# Editing a minibinder against a protochlorophyllide reductase subunit

How does a small protein grip the edge of a strand? The exposed backbone needs hydrogen-bond partners, while the hydrophobic and charged side chains around it each need suitable neighbors. That is the problem at this site on the protochlorophyllide reductase iron-sulfur ATP-binding protein from Candidatus Bathyarchaeota.

Target sequence: MKIAVSGKGGVGKTLVAGVLADFFVKKGFKVLAIDADPSPNLALTLGISLDEASKIVPVSENAQLLESKTRTGFAGVYRLSFSVDDIVEKFAVRSPYGVKLLVMGTVRSAGGGCTCPANAVIRALLQHLFVELDEVVIMDMEAGVEHMGRGTAGHVDIMLIVADPSLKSMDTAKKIYGLAAEAGIKKAFIIGNKIRNASESKLIQRFAADNKIPILDLVPHDEQILKADMQGETPLKYAQDSVGITNIQKIGEELLNIKDVKS

Starting binder, 82 residues: GVIEEIEKVRKILAKYVKSLEFIREGGSYVLEAEVIKKDGSILEVMASIKAISEEDDEEEKERTILSNLRAILKYVKYLYSQ

Computed backbone of the complex, before any changes:
Amino acid sequence: MKIAVSGKGGVGKTLVAGVLADFFVKKGFKVLAIDADPSPNLALTLGISLDEASKIVPVSENAQLLESKTRTGFAGVYRLSFSVDDIVEKFAVRSPYGVKLLVMGTVRSAGGGCTCPANAVIRALLQHLFVELDEVVIMDMEAGVEHMGRGTAGHVDIMLIVADPSLKSMDTAKKIYGLAAEAGIKKAFIIGNKIRNASESKLIQRFAADNKIPILDLVPHDEQILKADMQGETPLKYAQDSVGITNIQKIGEELLNIKDVKS
Amino acid sequence: GVIEEIEKVRKILAKYVKSLEFIREGGSYVLEAEVIKKDGSILEVMASIKAISEEDDEEEKERTILSNLRAILKYVKYLYSQ
């Protein structure tokens, strides 16, 4: 099962990705979590210490690796077909709860144009990870589909678009849903997060209905998750029985049911 | 002209590639190809001698396209000479 998780910054998408990754490991799956957000925080959510997280070298910053995988000996021509098993073995960090984490990082760039080979190589790497790994892959990504090259989008089983009941986050979710459809992603759903009451629930549900975007589930606002985050601690340990975590685990069960119907 | 040379190179490449696409990346394009190797396997490659900028005039775009196509052709010829 290959899952992409997106949403506006601050809506809790990294929490959703991390809790789902932990859920699938606890169900007995091999799980690769991919941190593809420019502001990477997935390591901390997964329970990797701040000290250990600071030592993670993003794949995008390993020029020797990128060159070794892509060189052809011909100036301006690069190989985009390469194996990824050794990349996962060498550069993935294991969380204390059994999730493998790969931090992609960001490409140093001046903006537009090809800052070759890094942007194209990162897209190719993500495509190989989605196509070739026989594992559950969960990608925590920016509010967009920039990492969704033509090959990657075709192998995404489910895209989860996290939104809270704010106008800005819901508008961003609508934009992401449209981009996902254009990229060829077959199944995309809203996850409503930080829901405090029936009024907020109805707001997200009405927004989704008006825009014909399916909602998979709603996650209540959770003070225990907030407290864990404010203390710099993983909610996987310090809020494990909280209503928010329990609801995301329920989403994990729903995802398993969706996969079984399709298979 | 340059356009005729582009078409000539594309026709030659059609014998050796499964696909040849310009992939948009911000304000520019890169050239990607699925090369059919001698053994029938597929090798995905990218040419980026220079990015094909949407802001360039038509003549510069055409010259950049041709340069990247020729780079792919040169590499394909090497693969077939092995």

Every structure and every effect on binding described here is computed, not measured.

At the start, the backbone of binder Glu44, Met46 and Ser48, on the third strand, pairs with the target between Gly76 and Ser81. The binder's second helix lies against target Phe74. Each set of edits is made on the working design, the best so far, and compared with it.

## S48P, I49F, I72V and Y75M

Binder Ser48 pairs with target Gly76, and binder Tyr75 rests on target Thr72, Phe74 and Val77 while hydrogen-bonding to Arg79. Binder Ile49 and Ile72 only graze the target. Are these edits tolerated without loss of affinity?

No, predicted affinity falls sharply. Proline has no amide hydrogen to donate, and the bond to Gly76 disappears. Methionine keeps Phe74 and Val77 but loses Thr72 and Arg79. Either loss could contribute.

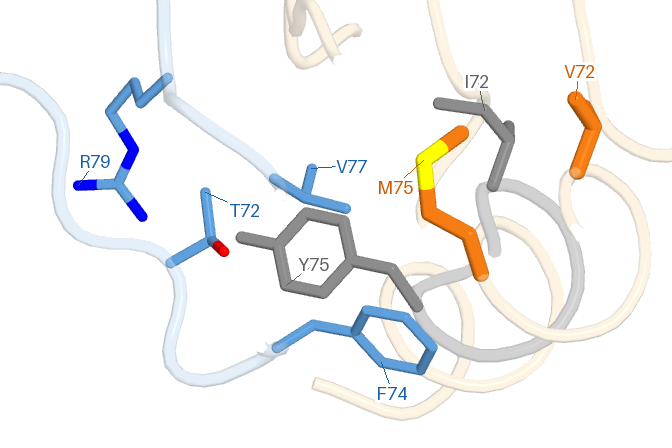
Y75M and I72V near target Thr72, Phe74, Val77 and Arg79, with old side chains gray, new ones orange and target residues blue. These views use one predicted model apiece and draw its polar contacts as dashes; a bond that most other predictions lack is treated as absent in the text.

## K74V and Y75L

Binder Lys74, beside Tyr75 on the second helix, also leans on target Phe74. After both are edited, how well does the binder bind?

Probably far less well, and no reliable pose emerges. Two shorter side chains may be unable to cover the target's aromatic ring.

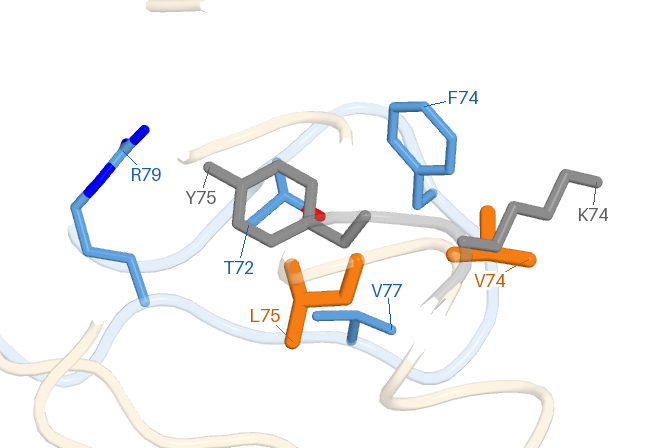
Y75L and K74V laid onto the earlier pose, near target Thr72, Phe74, Val77 and Arg79.

## E32F and M46V

Binder Glu32, on the second strand, touches target Leu80 and forms a salt bridge with Arg123. Binder Met46 lies against target Tyr78, Leu80 and Ala120. How would binding shift with these edits?

It would probably strengthen, and this becomes the working design. Phe32 gives up the salt bridge but offers Leu80 a hydrophobic ring. Val46 keeps the backbone pairing and trades Ala120 for target Pro117, while binder Glu25 gains backbone hydrogen bonds with target Asn119 and Ala120. Better hydrophobic fit and valine's preference for strands are plausible reasons, though neither edit is tested alone.

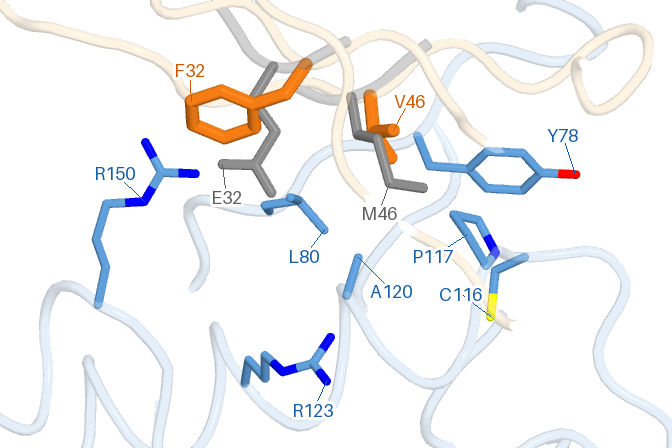
M46V and E32F among target Tyr78, Leu80, Pro117, Ala120 and Arg123.

## E21R and Y75H

Binder Glu21, on the first strand, forms a salt bridge with target Arg150, and binder Tyr75 covers the target loop around Phe74. Does affinity survive these edits?

No, the predicted loss is large, with no dependable pose. Arginine may repel Arg150, and histidine offers a smaller, more polar ring than tyrosine.

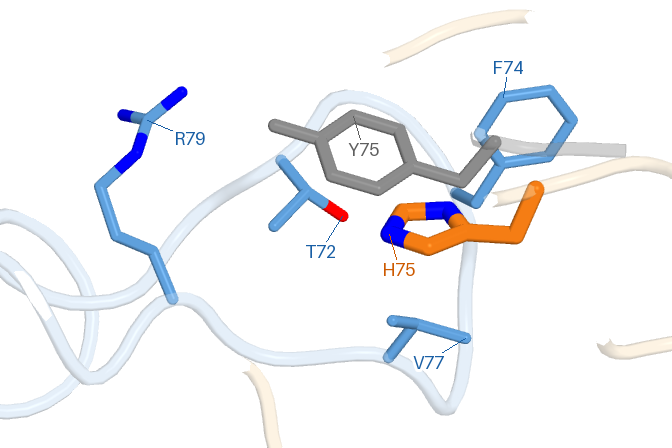
Y75H near target Thr72, Phe74, Val77 and Arg79.

## I23K and L43M

Binder Ile23 just brushes target Ala120 and Arg150, while binder Leu43, on the third strand, rests against target Arg79. How well does the binder bind after these edits?

Probably about as well as before, so the working design stays. Lys23 has no lasting contact, and Met43 only skims Arg79 and Ser81. Binder Glu21 loses its salt bridge, which suggests that this pairing is dispensable.

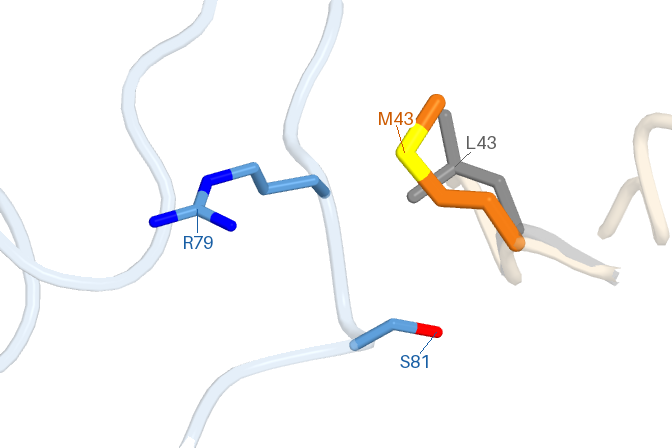
L43M beside target Arg79 and Ser81.

## L43S and V46S

Binder Leu43 meets target Arg79, and binder Val46 sits against target Tyr78, Leu80 and Pro117. What would two serines do to binding?

It would likely weaken greatly. Ser43 leaves Arg79, and Ser46 keeps its backbone bond but packs only against Leu80. Strand pairing seems insufficient without nonpolar side chains to support it.

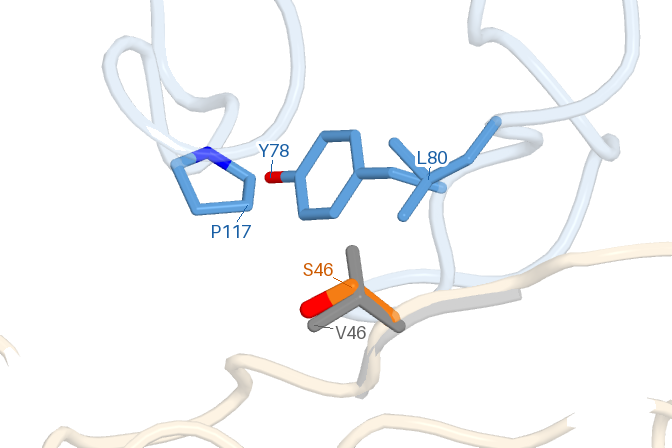
V46S facing target Tyr78, Leu80 and Pro117.

## E25L, L43A, E44K and Y75R

Binder Glu25 hydrogen-bonds to the target backbone from Ala118 to Ala120, and binder Glu44 pairs with target Leu80 and Ser81. Binder Leu43 and Tyr75 both touch target Arg79. Are the four edits tolerated?

No, affinity is predicted to drop steeply, and no convincing pose is found. Leucine's side chain cannot make hydrogen bonds, and the two new positive charges may be unwelcome near Arg79.

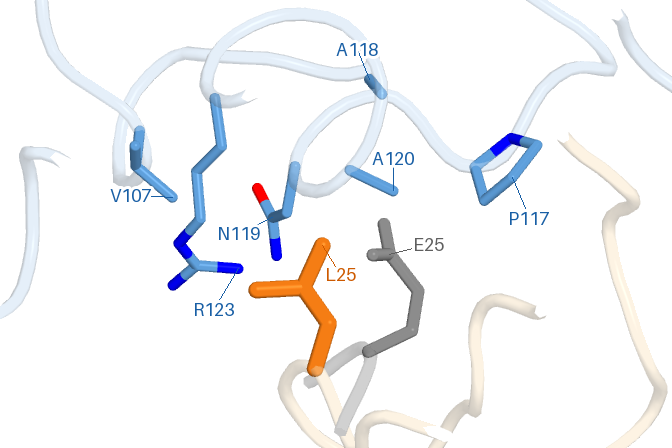
E25L laid onto the earlier pose, near target Pro117, Ala118, Asn119, Ala120 and Arg123.

## L43G and A71Y

Binder Leu43 lies on target Arg79, whereas binder Ala71, on the second helix, hardly reaches target Val77. How well does the edited binder bind?

Probably much less well. Tyr71 gains contact with target Phe74 and a hydrogen bond to the backbone of target Ala75, but Gly43 loses Arg79. Glycine's flexibility may also loosen the pairing strand.

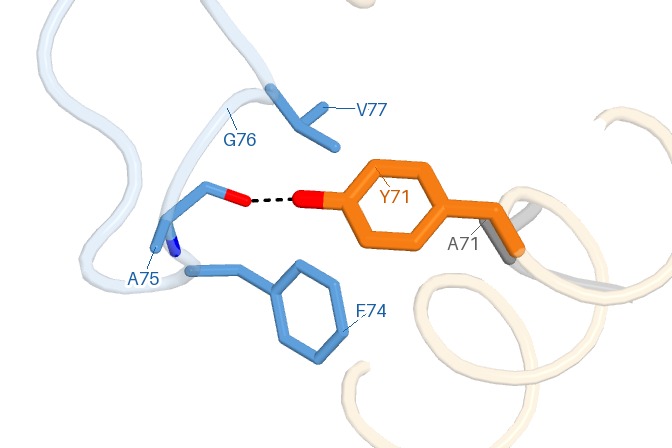
A71Y near target Phe74, Ala75, Gly76 and Val77, with the old binder laid onto the new pose.

## V9I, S28I, V30N and K50R

Binder Val9 is on the first helix, Ser28 and Val30 on the second strand, and Lys50 on the third. None holds a lasting contact with the target. How would binding respond to these edits?

It would probably strengthen, and all four enter the working design. Ile28 and Asn30 graze target Pro117, and binder Phe32 now reaches target Ala120, while binder Glu25 loses its bonds to the target backbone. These contacts do not clearly explain the gain.

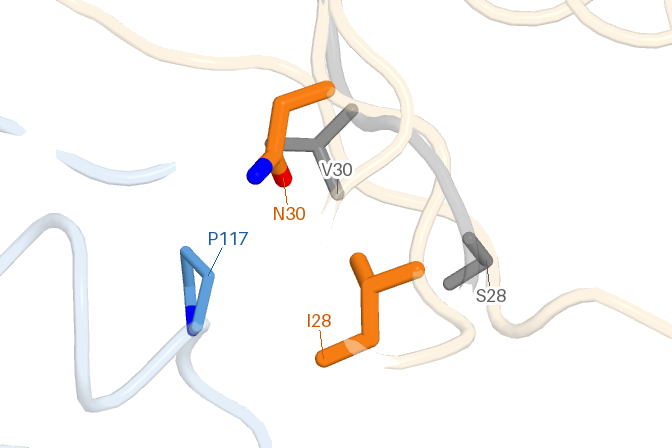
V30N and S28I near target Pro117.

## V46T, S48T, I72L and Y75E

Binder Val46 and Ser48 pair with the target strand and touch its Tyr78 and Pro117. Binder Ile72 skims target Val77, and binder Tyr75 covers target Thr72, Phe74 and Val77. Can these edits be made without losing affinity?

No, the expected loss is severe, and the pose is uncertain. Threonine resembles valine in shape but brings a hydroxyl to a hydrophobic patch, and glutamate puts a charge where a ring was. Both may be costly.

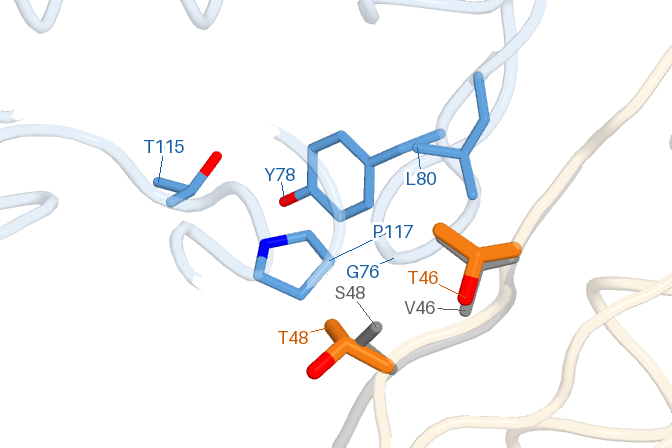
V46T and S48T near target Gly76, Tyr78, Leu80 and Pro117.

## V45I and A71W

Binder Val45 lightly touches the target strand from Val77 to Leu80, and binder Ala71 grazes Val77. With both enlarged, how well does the binder bind?

Probably less well. Ile45 packs against target Val77 and Tyr78, and Trp71 against target Phe74, Gly76 and Val77. Yet binder Ser48 loses its backbone bond to Gly76, and binder Tyr75 leaves target Thr72. The added bulk may push existing contacts apart.

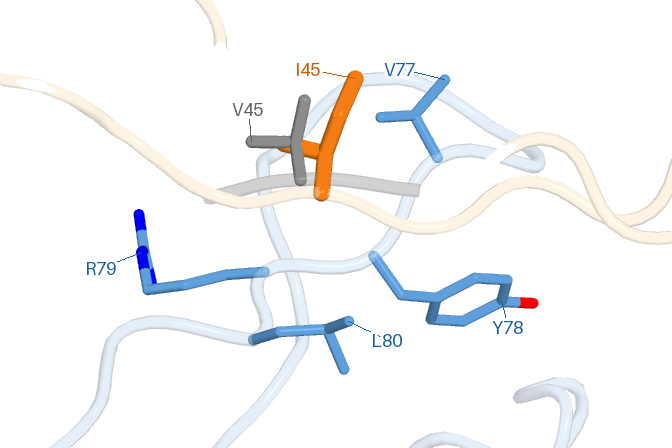
V45I alongside target Val77, Tyr78, Arg79 and Leu80.

## E25D, E44F, A71L and Y78V

Binder Glu25 now touches target Asn119 and forms a salt bridge with Arg123, while binder Glu44 pairs with target Leu80 and Ser81. Binder Ala71 is near target Val77, and binder Tyr78 rests on target Phe74. Which way would binding move?

It would likely weaken. Phe44 preserves the backbone bonds, Leu71 meets Val77, and Val78 still touches Phe74. The shorter Asp25 loses the salt bridge, a possible cause that these combined edits cannot isolate.

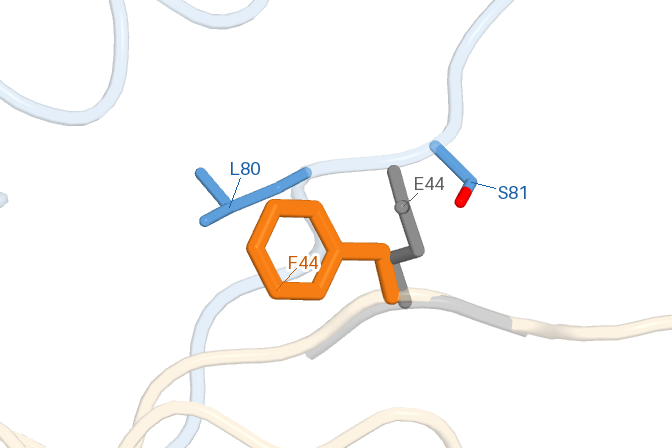
E44F beside target Leu80 and Ser81.

## N30M, E44S, A47Q and R50L

Binder Glu44 holds one end of the strand pairing, at target Leu80 and Ser81. Binder Asn30 brushes target Pro117, binder Ala47 brushes target Gly76 and Val77, and binder Arg50 has no stable contact. Are these edits tolerated?

No, computed affinity is far lower. Ser44 loses the backbone bonds, while Gln47 pairs with target Tyr78 and touches Leu80, previously the partners of binder Val46. The strand appears to have slipped out of register.

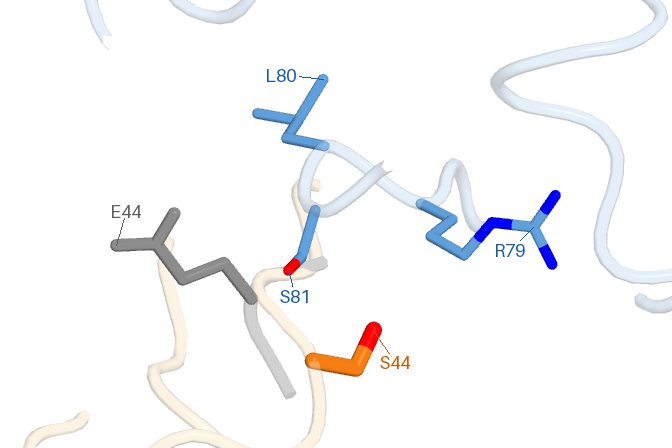
E44S near target Arg79, Leu80 and Ser81.

## I28W, L43D, V46W and A71F

Binder Leu43 meets target Arg79, and binder Val46 fits against target Tyr78, Leu80 and Pro117. Binder Ile28 and Ala71 lightly touch target Pro117 and Val77, respectively. How well does this design bind?

Probably far less well, with no trustworthy pose. Tryptophan may be too large for position 46, and any attraction between Asp43 and Arg79 fails to rescue the design.

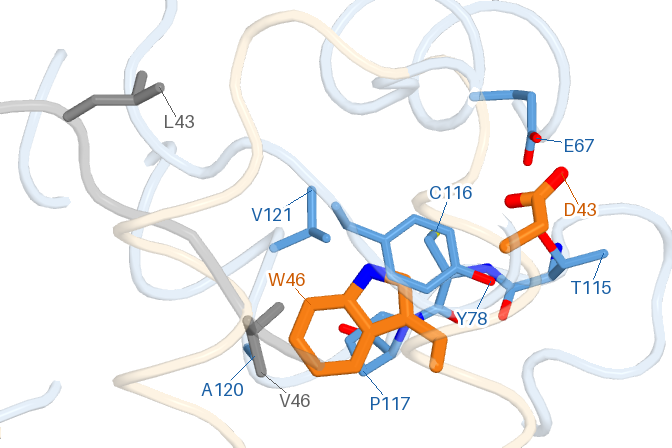
V46W and L43D laid onto the earlier pose, with target Glu67, Tyr78, Pro117, Ala120 and Val121.

## N30R, F32Y, L43I and Y75Q

Binder Asn30 grazes target Pro117, and binder Phe32 covers target Leu80 and Ala120. Binder Leu43 rests on target Arg79, and binder Tyr75 on target Thr72, Phe74 and Val77. How would binding shift with these edits?

It would likely weaken. Arg30 gains a hydrogen bond to target Asn119, Gln75 gains one to Thr72, and Tyr32 keeps both neighbors. However, Gln75 loses Phe74, and Ile43 moves from Arg79 to target Ser81. The new polar contacts apparently do not repay the lost packing.

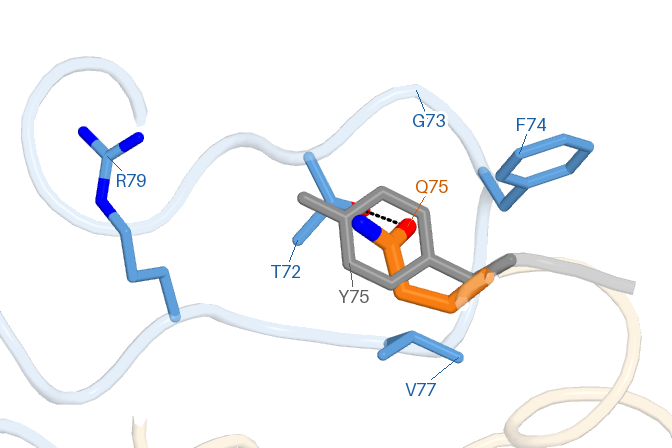
Y75Q near target Thr72, Gly73, Phe74, Val77 and Arg79.

## What does this target want from a binder?

The best design carries V9I, S28I, V30N, E32F, M46V and K50R. It has a confidently modelled interface and is predicted to bind far better than the start.

Final sequence: GVIEEIEKIRKILAKYVKSLEFIREGGIYNLFAEVIKKDGSILEVVASIRAISEEDDEEEKERTILSNLRAILKYVKYLYSQ

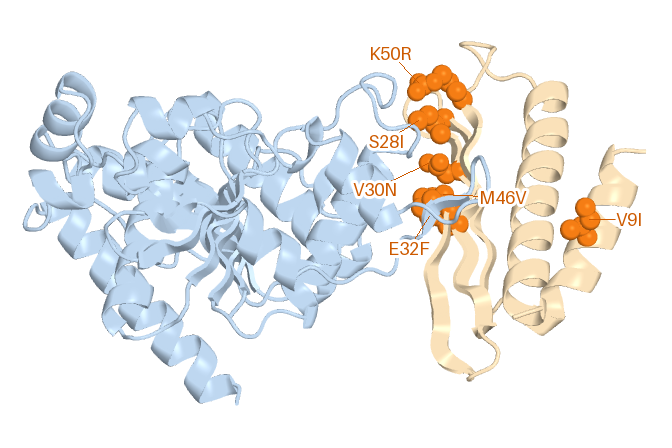
The whole final complex, with the target pale blue, the binder pale orange and side chains that differ from the start as orange spheres.

The predictions favor a binder strand held in register, with positions 44, 46 and 48 bonding to the target backbone. Around it they favor compact, nonpolar valine at 46, phenylalanine at 32 over target Leu80 and Ala120, and leucine or perhaps methionine at 43 beside target Arg79. Glutamate at 25 is long enough to reach target Arg123.

On the binder's helix, they favor Lys74, Tyr75 and Tyr78 gathered around target Phe74. Every design that replaces Tyr75 or enlarges Ala71 fares worse, although always with other edits alongside. The predictions also argue against proline at 48, polar or very bulky residues at 46, small residues at 43, and new contacts that come at the expense of strand pairing.